Antibody variants against a predicted Cytophagales antitoxin

Our target is a predicted antitoxin from Cytophagales that contains a helix-turn-helix domain: MKNVTIPVEIPSDIMLALNESEEELKDHLQVAVAIMLFHEGKLTIGKAIQLSGLTRYEFEKSLAKSNLPVSNPSIEQVMADLETIKKL

We start from this antibody Fv, numbered sequentially along each chain: VH: QVQLVQSGAEVKKPGSSVKVSCKASGGDTSALILSWVRQAPGQGLEYLGEVITFSGGTNYNKKFKGRVTITADKSTSTAYMELSSLRSEDTAVYYCARDQLNTPLPAPSFEYWGQGTMVTVSS VL: DVVMTQSPLSLPVTLGQPASISCRSSQSPAEVSRFASVNWFQQRPGQSPRRLIYKTSNRSSGVPDRFSGSGSGTDFTLKISRVEAEDVGVYYCMQSSPLLATFGQGTKLEIK

In silico complex, binder last:
């Protein structure tokens, strides 16, 4: 499997305000982007988990913590589907 | 304002079980992770486990090997912790805790804490 | 299993003087998980714990700037630049990962 690197420029004063290392920010961005793309329907759950670098349970925790509207039926259905897949 | 309200104190005999509740309110409570931490008198803090209220998914500290069961009722944003086969060593204050919002990172940091529930195990 | 070892366990401090509490982890956060971190809590007498510091050095909302956290590898420190009477209580470090949270034994801070 071949990875693609997509560089992102962040102004230095914004980096200082974030109070994170570059490595911490990279990890946070991977999780945040995976959740966003999953919520938008651009990734399957399996691909979102892969992109995030998390285990399945960890991704469920992150999805719950993301502060996205859980009243959104697609998120509720996804969390129910995750429980169904665990049983298979 | 985020609040975690726990059920009242319990006095139990050895060998019985106890079930403590924790109701979350304030902020967005539709999908939560509620964690349980205990503190024996004069002792430190000990993590028990957690539940994702929306899915019912759980994770437990293996030290408690099947004695702890954590469940949730997502319609009331309430978690329950049940500890079975109680021993005198289980006498403790049991806290629920909730993570900081607005971060998708999966590790707990316990920004919000309940008031604690004293569970006393004595004959 | 991660073990968090605090020192000292008892810390008498003169009012207005600095205080420092050390916490050593048996496994660094980087070794446990890229999402693992170290946090600090204060428990005043008769109260629930209160988070002071998360992710090594970030102060929680409402925590005075006299509290600071630092550390790397397996060694972490909480500092109070000038101890006030309201700082009496027990302080805990905690290493969290996605699957486990482990607390130190606690350090009881007292005014002497």
């Amino acid at each position: 499997m071949k990875n693609v690197t997509i560089p992102v420029e962040i102004p230095s004063d914004i980096m200082l305000a974030l109070n994170e290392s570059e490595e911490e920010l990279k990890d946070h961005l991977q999780v945040a982007v995976a959740i966003m793309l999953f919520h938008e329907g651009k990734l399957t759950i399996g691909k979102a988990i892969q992109l995030s670098g998390l285990t399945r349970y960890e991704f469920e925790k992150s999805l719950a913590k993301s502060n996205l509207p859980v009243s959104n039926p697609s998120i509720e259905q996804v969390m129910a589907d995750l429980e169904t897949i665990k049983k298979l | 304002q985020v609040q975690l309200v726990q059920s009242g104190a319990e006095v139990k005999k050895p060998g019985s079980s106890v079930k403590v509740s924790c109701k979350a309110s304030g902020g967005d409570t539709s999908a939560l992770i509620l964690s349980w931490v205990r503190q024996a008198p004069g002792q430190g803090l000990e993590y028990l486990g957690e539940v994702i209220t929306f899915s019912g998914g759980t994770n437990y500290n293996k030290k408690f090997k099947g004695r702890v069961t954590i469940t949730a009722d997502k319609s009331t944003s309430t978690a329950y912790m049940e500890l079975s086969s109680l021993r005198s060593e289980d006498t403790a204050v049991y806290y629920c805790a909730r993570d900081q919002l607005n971060t998708p990172l999966p590790a707990p940091s316990f920004e919000y804490w309940g008031q604690g529930t004293m569970v006393t195990v004595s004959s | 299993d991660v073990v968090m070892t605090q020192s000292p366990l008892s810390l008498p401090v003169t009012l207005g003087q600095p205080a420092s509490i050390s916490c050593r982890s048996s496994q660094s956060p980087a070794e446990v998980s890229r999402f693992a971190s170290v946090n600090w809590f204060q428990q005043r007498p008769g109260q629930s714990p209160r988070r002071l510091i998360y992710k090594t050095s970030n102060r929680s909302s409402g925590v005075p700037d006299r509290f600071s956290g630092s550390g790397s590898g397996t060694d972490f420190t909480l500092k109070i630049s000038r101890v006030e009477a309201e700082d009496v209580g027990v302080y805990y470090c905690m290493q969290s990962s996605p699957l486990l949270a482990t607390f130190g034994q606690g350090t009881k801070l007292e005014i002497k």

All structures and binding effects here are computational predictions, and none comes from an experiment.

We begin with S to I at position H:30 and I to K at position H:52 (H: and L: mark the antibody's heavy and light chains; target residues have no prefix). The pair is predicted to weaken binding. Originally, H:S30 rests against V70, and H:I52 against Y57, E60 and K61. The variant cannot be placed reliably on the target. A lysine beside K61 may be unfavorable, but we cannot separate the two substitutions.

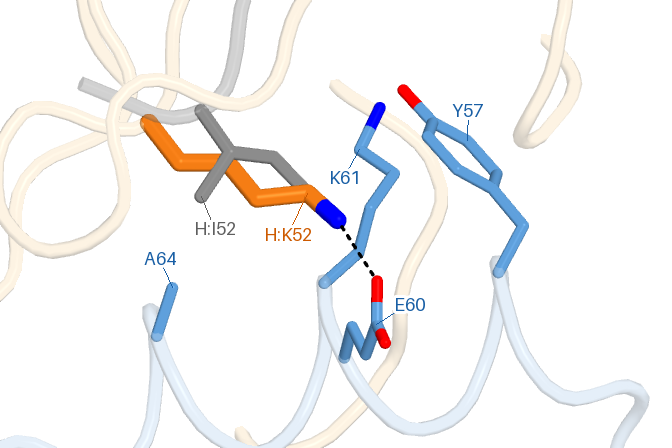
I to K at position H:52, with the old side chain gray, the new one orange, and target residues Y57, E60, K61 and A64 blue. The close-ups each come from a single predicted structure, whose polar contacts are dashed; only those that persist from model to model count as bonds in the text.

Next is N to W at position H:59, and computed binding stays about level. Both side chains lie against Y57, so the large ring finds no additional partner. The starting design remains the current lead.

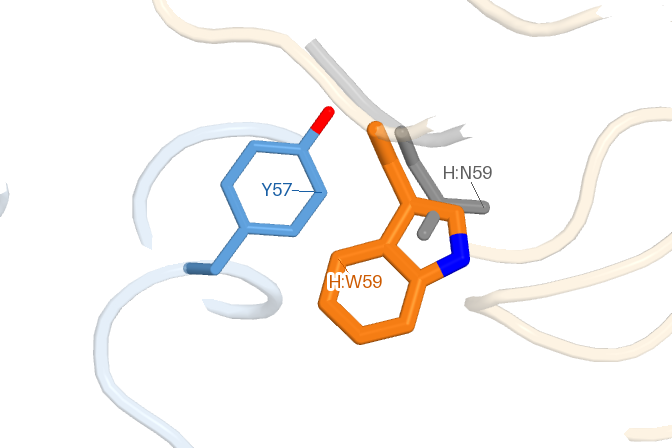
N to W at position H:59, beside target Y57.

Combining D to L at position H:28 with L to F at position L:99 is expected to make little difference. H:28 trades a glancing contact with N67 for equally faint ones with L68 and V70. The phenylalanine keeps Y57 and adds E58, while H:F54 loses V70 and E76, so gains and losses may cancel. We keep neither substitution.

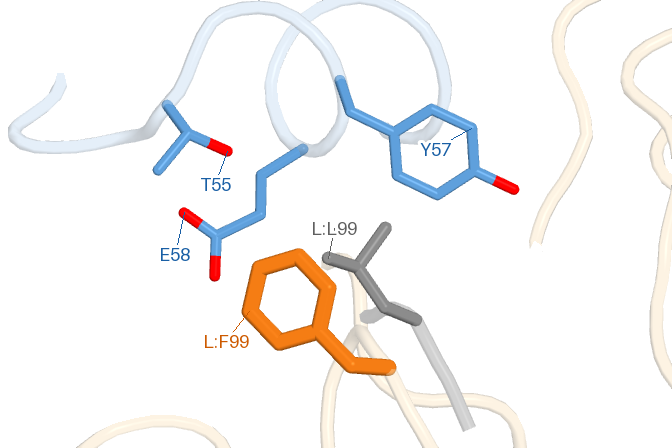
L to F at position L:99, with target T55, Y57 and E58.

Now take L to W at position H:105 with N to Y at position L:58. Predicted affinity hardly moves. The tryptophan does what the leucine does, leaning on H28 while its backbone hydrogen-bonds to K65. The tyrosine replaces a slight touch on N19 with hydrogen bonds to the backbone of L18 and N19, yet these bring no clear benefit, and the current lead stays.

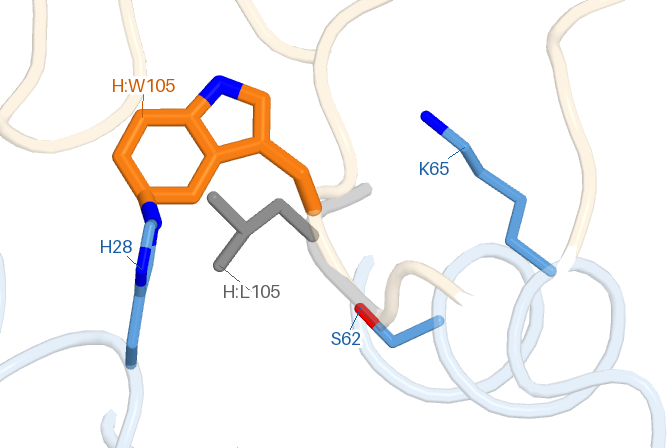
L to W at position H:105, with target H28, S62 and K65.

P to L at position H:106 is expected to hurt. This proline, in the third heavy-chain binding loop, sits against L54 and E58, and its backbone hydrogen-bonds to K61. With leucine there is no dependable model of the complex. Proline restricts the backbone, so it plausibly holds the loop in a shape that fits.

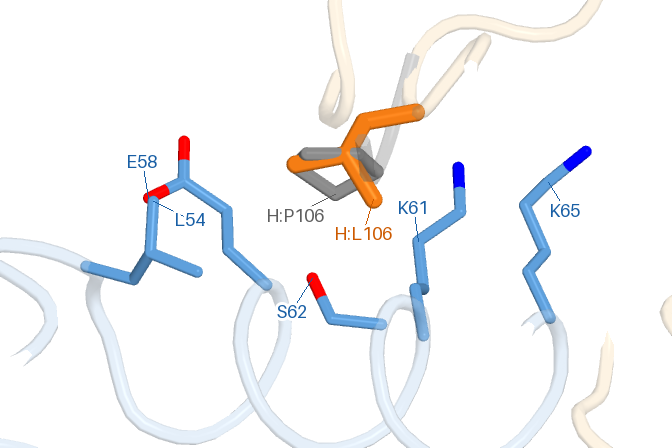
P to L at position H:106, with target L54, E58, K61, S62 and K65.

When S to T at position H:55 accompanies P to L at position H:106, computed binding goes down. H:S55 only brushes E60, M79 and E83 in the current lead, and the variant's placement is too uncertain to describe. Losing the proline is harmful by itself, and the threonine does not rescue it.

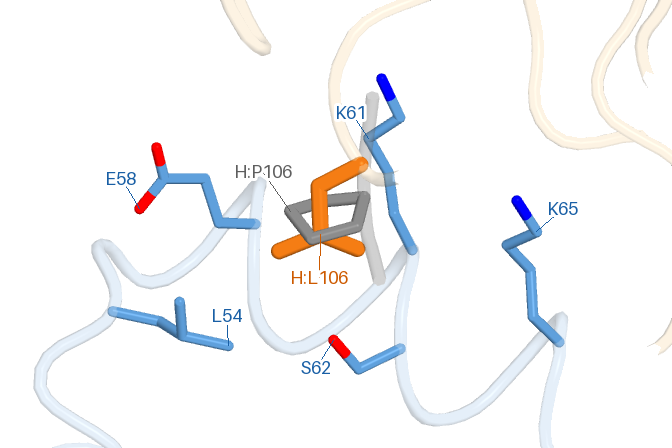
P to L at position H:106 in the paired variant, near target L54, E58 and K61.

I to V at position H:33 is predicted to strengthen binding. Isoleucine, in the first heavy-chain loop, contacts K61 and K65, whereas valine, one carbon smaller, keeps only K61. Meanwhile H:E50 settles against Y57, and H:F54 shifts from V70 and E76 to E60 and A64. The smaller side chain may let the neighboring loop seat better on this helix. This variant becomes the current lead.

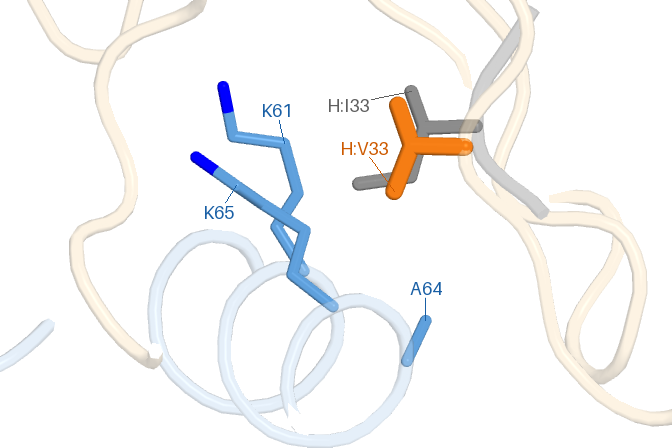
I to V at position H:33, with target K61, A64 and K65.

On that background, S to T at position H:55 leaves predicted binding much as it is. The serine now hydrogen-bonds to E60. Threonine exchanges that bond for packing against E60 and L82, apparently an even trade, so we keep serine.

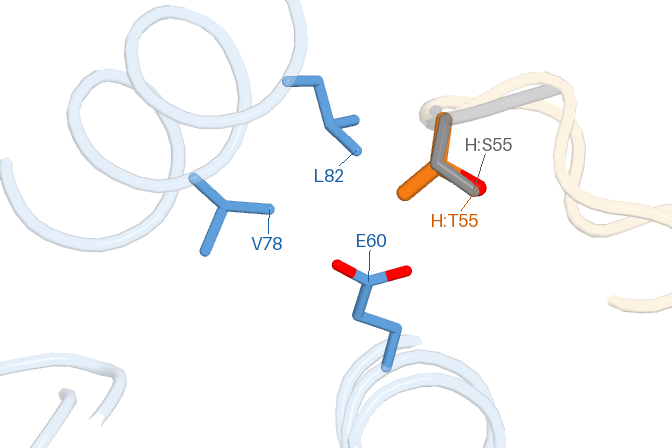
S to T at position H:55, with target E60, V78 and L82.

A to D at position H:107 is expected to neither help nor hurt. The hydrogen bond to K65 comes from the backbone, which either residue can supply, and the new carboxylate forms no salt bridge with it. Elsewhere, H:F54 and H:S55 pick up contacts while L:K55 loses its salt bridge to E20. Alanine stays.

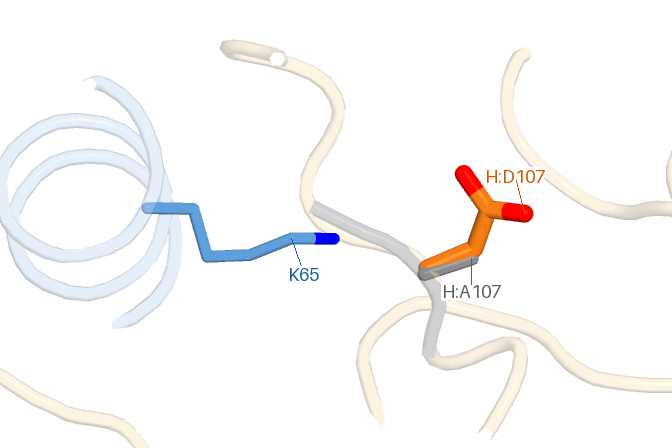
A to D at position H:107, beside target K65.

With A to N at position H:31, computed binding goes up. Both residues rest on A64, and the asparagine shows no new hydrogen bond. H:F54 returns to V70, leaving E60 and A64. These contacts do not really explain the gain, but we carry H:N31 forward alongside H:V33.

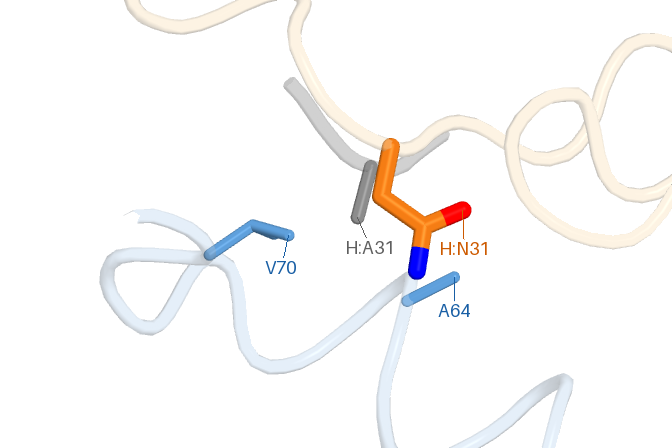
A to N at position H:31, with target A64 and V70.

Together, N to G at position H:102 and P to I at position H:104 are expected to enhance affinity. Glycine gives up a hydrogen bond to N67 but preserves the backbone-to-backbone bond with K65. Isoleucine retains the proline's contacts with H28, V31, A32 and S62, and extends to I35 and S66. Its neighbor H:L105 also reaches V31, though some contacts elsewhere drop away. Fuller coverage of this largely nonpolar patch is a reasonable explanation, but glycine's flexibility could matter too. Both substitutions enter the current lead.

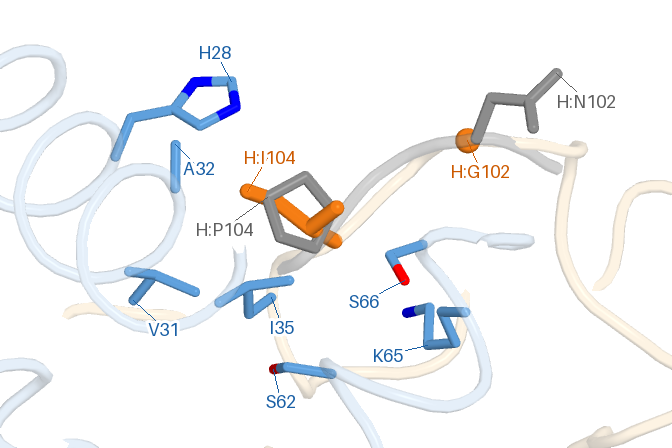
P to I at position H:104 and N to G at position H:102, with target H28, V31, A32, I35, S62, K65 and S66.

For D to L at position H:28 plus S to I at position H:30, the prediction is essentially unchanged binding. The old residues only graze N67, P69 and V70, and neither replacement makes a lasting contact. Hydrophobic side chains seem to find nothing to bury against at this edge, and we leave them behind.

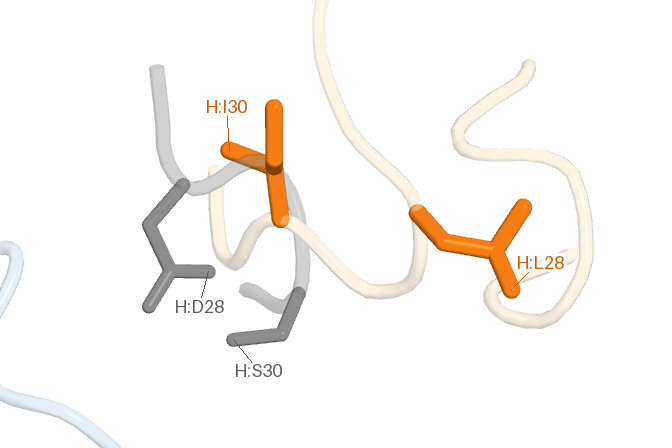
D to L at position H:28 and S to I at position H:30, with the old binder overlaid on the new pose and no target residue close enough to draw.

Consider L to S at position H:105. Computed binding holds steady. Serine loses the packing against H28 and V31 but keeps the backbone hydrogen bond to K65, and L:F35 now contacts V31. Taken with the earlier tryptophan, this suggests that the backbone matters more here than the side chain. The current lead keeps its leucine.

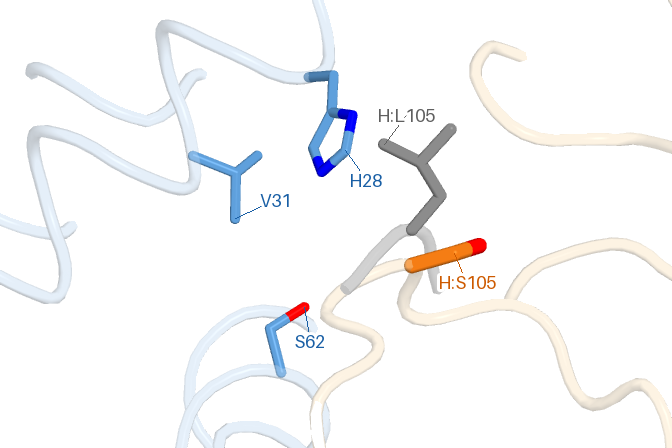
L to S at position H:105, with target H28, V31 and S62.

N to W at position H:31 is expected to reduce affinity. The asparagine by now touches A64 and V70, and tryptophan adds L63, I75 and M79, while H:F54 leaves V70 for M79. Notice that a wider footprint need not mean a better design. The ring may be too bulky for a site that accommodates alanine and prefers asparagine, though the contacts alone do not establish that.

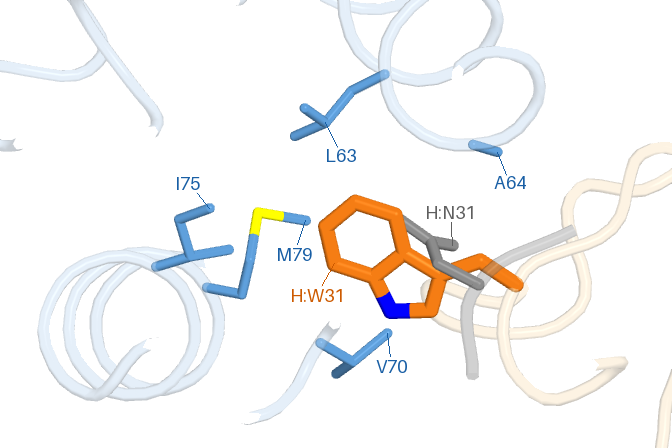
N to W at position H:31, with target L63, A64, V70, I75 and M79.

Pairing G to W at position H:102 with L to Y at position H:105 is predicted to weaken binding. Tryptophan loses the glycine's backbone bond to K65 and merely skims K65, S66 and N67. Tyrosine gives up V31 but gains hydrogen bonds to E20 and H28. Since H:105 tolerates other replacements, H:W102 is the likelier cause, although no variant tests it alone.

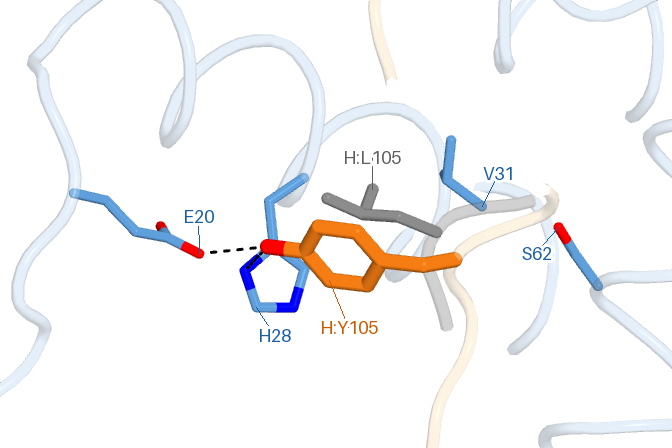
L to Y at position H:105, with target E20, H28, V31 and S62.

S to D at position H:109 is expected to help. The serine has no persistent contact with the target, and the aspartate only just reaches K65. A negative charge near that lysine could be favorable even without a salt bridge. The effect may also be indirect, because H:D28 gains a backbone hydrogen bond to N67 and contact with P69, and H:S30 bonds to the backbone of V70. We take this as the current lead.

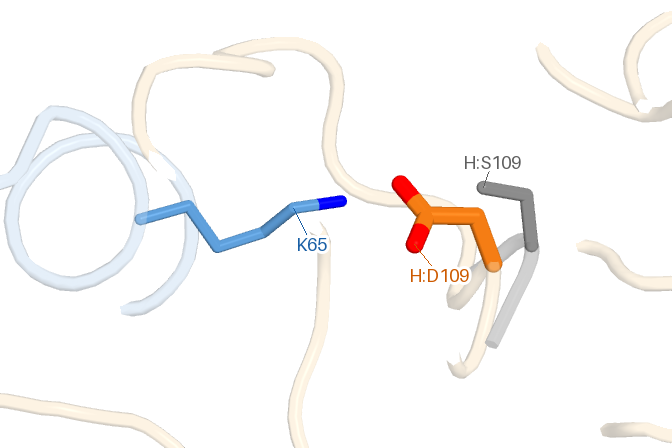
S to D at position H:109, beside target K65.

After T to V at position H:103, predicted affinity is about the same. Valine has a similar shape, with a methyl in place of the hydroxyl. The threonine's backbone hydrogen bond to K65 fades to a light touch, perhaps tolerable because neighboring residues still hold that lysine. We retain threonine.

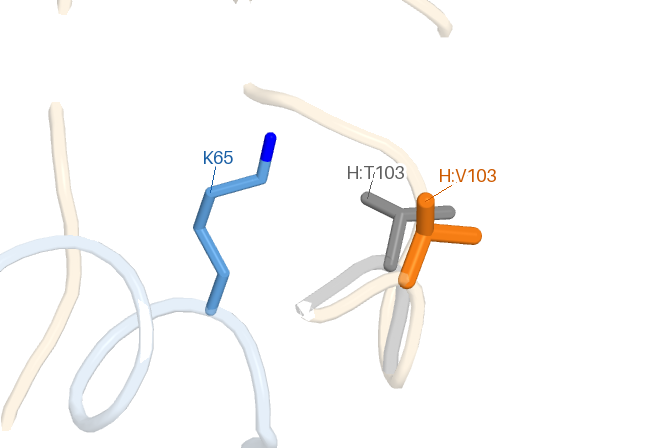
T to V at position H:103, beside target K65.

With R to S at position H:98, computed binding goes down. The arginine makes only marginal contact with N67, and serine makes none that lasts. However, H:D28 loses its bond to N67 and its contact with P69, and H:S30 loses its bond to V70. The arginine may therefore support the first heavy-chain loop, and it stays.

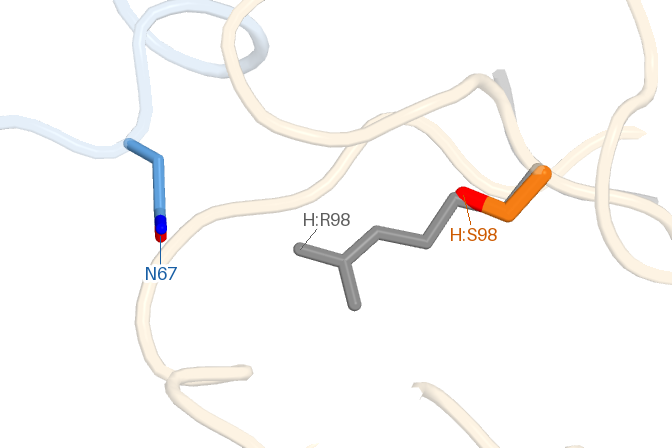
R to S at position H:98, near target N67.

The best design overall carries H:N31, H:V33, H:G102, H:I104 and H:D109, and is predicted to bind far better than the starting antibody: VH: QVQLVQSGAEVKKPGSSVKVSCKASGGDTSNLVLSWVRQAPGQGLEYLGEVITFSGGTNYNKKFKGRVTITADKSTSTAYMELSSLRSEDTAVYYCARDQLGTILPAPDFEYWGQGTMVTVSS VL: DVVMTQSPLSLPVTLGQPASISCRSSQSPAEVSRFASVNWFQQRPGQSPRRLIYKTSNRSSGVPDRFSGSGSGTDFTLKISRVEAEDVGVYYCMQSSPLLATFGQGTKLEIK

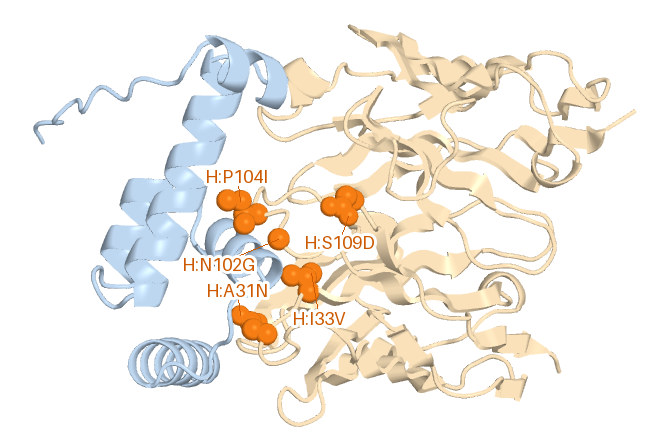
The whole final complex, with the target pale blue, the binder pale orange, and side chains that differ from the start as orange spheres.

So what does this target want from a binder? The predictions favor an interface built around its helical lysines, K61 and K65. Acidic H:E50 and H:D99 form the respective salt bridges, the backbone of the third heavy-chain loop supplies hydrogen bonds, and another aspartate is favored at H:109. Around that center, they favor nonpolar packing, with H:I52 against Y57, H:F54 against V70 and M79, and H:I104, tested together with glycine at H:102, against V31, A32 and I35. The light chain offers positive charge, L:R34 and L:K55, to D27 and E20.

The predictions also favor compact valine at H:33, asparagine at H:31, and keeping proline at H:106 and arginine at H:98. They disfavor tryptophan at H:31 and the paired substitutions that put lysine at H:52 or tryptophan at H:102. Larger side chains at H:59, H:105 and L:99 bring no expected advantage in the variants tried, so fit and loop shape appear to matter more than added bulk.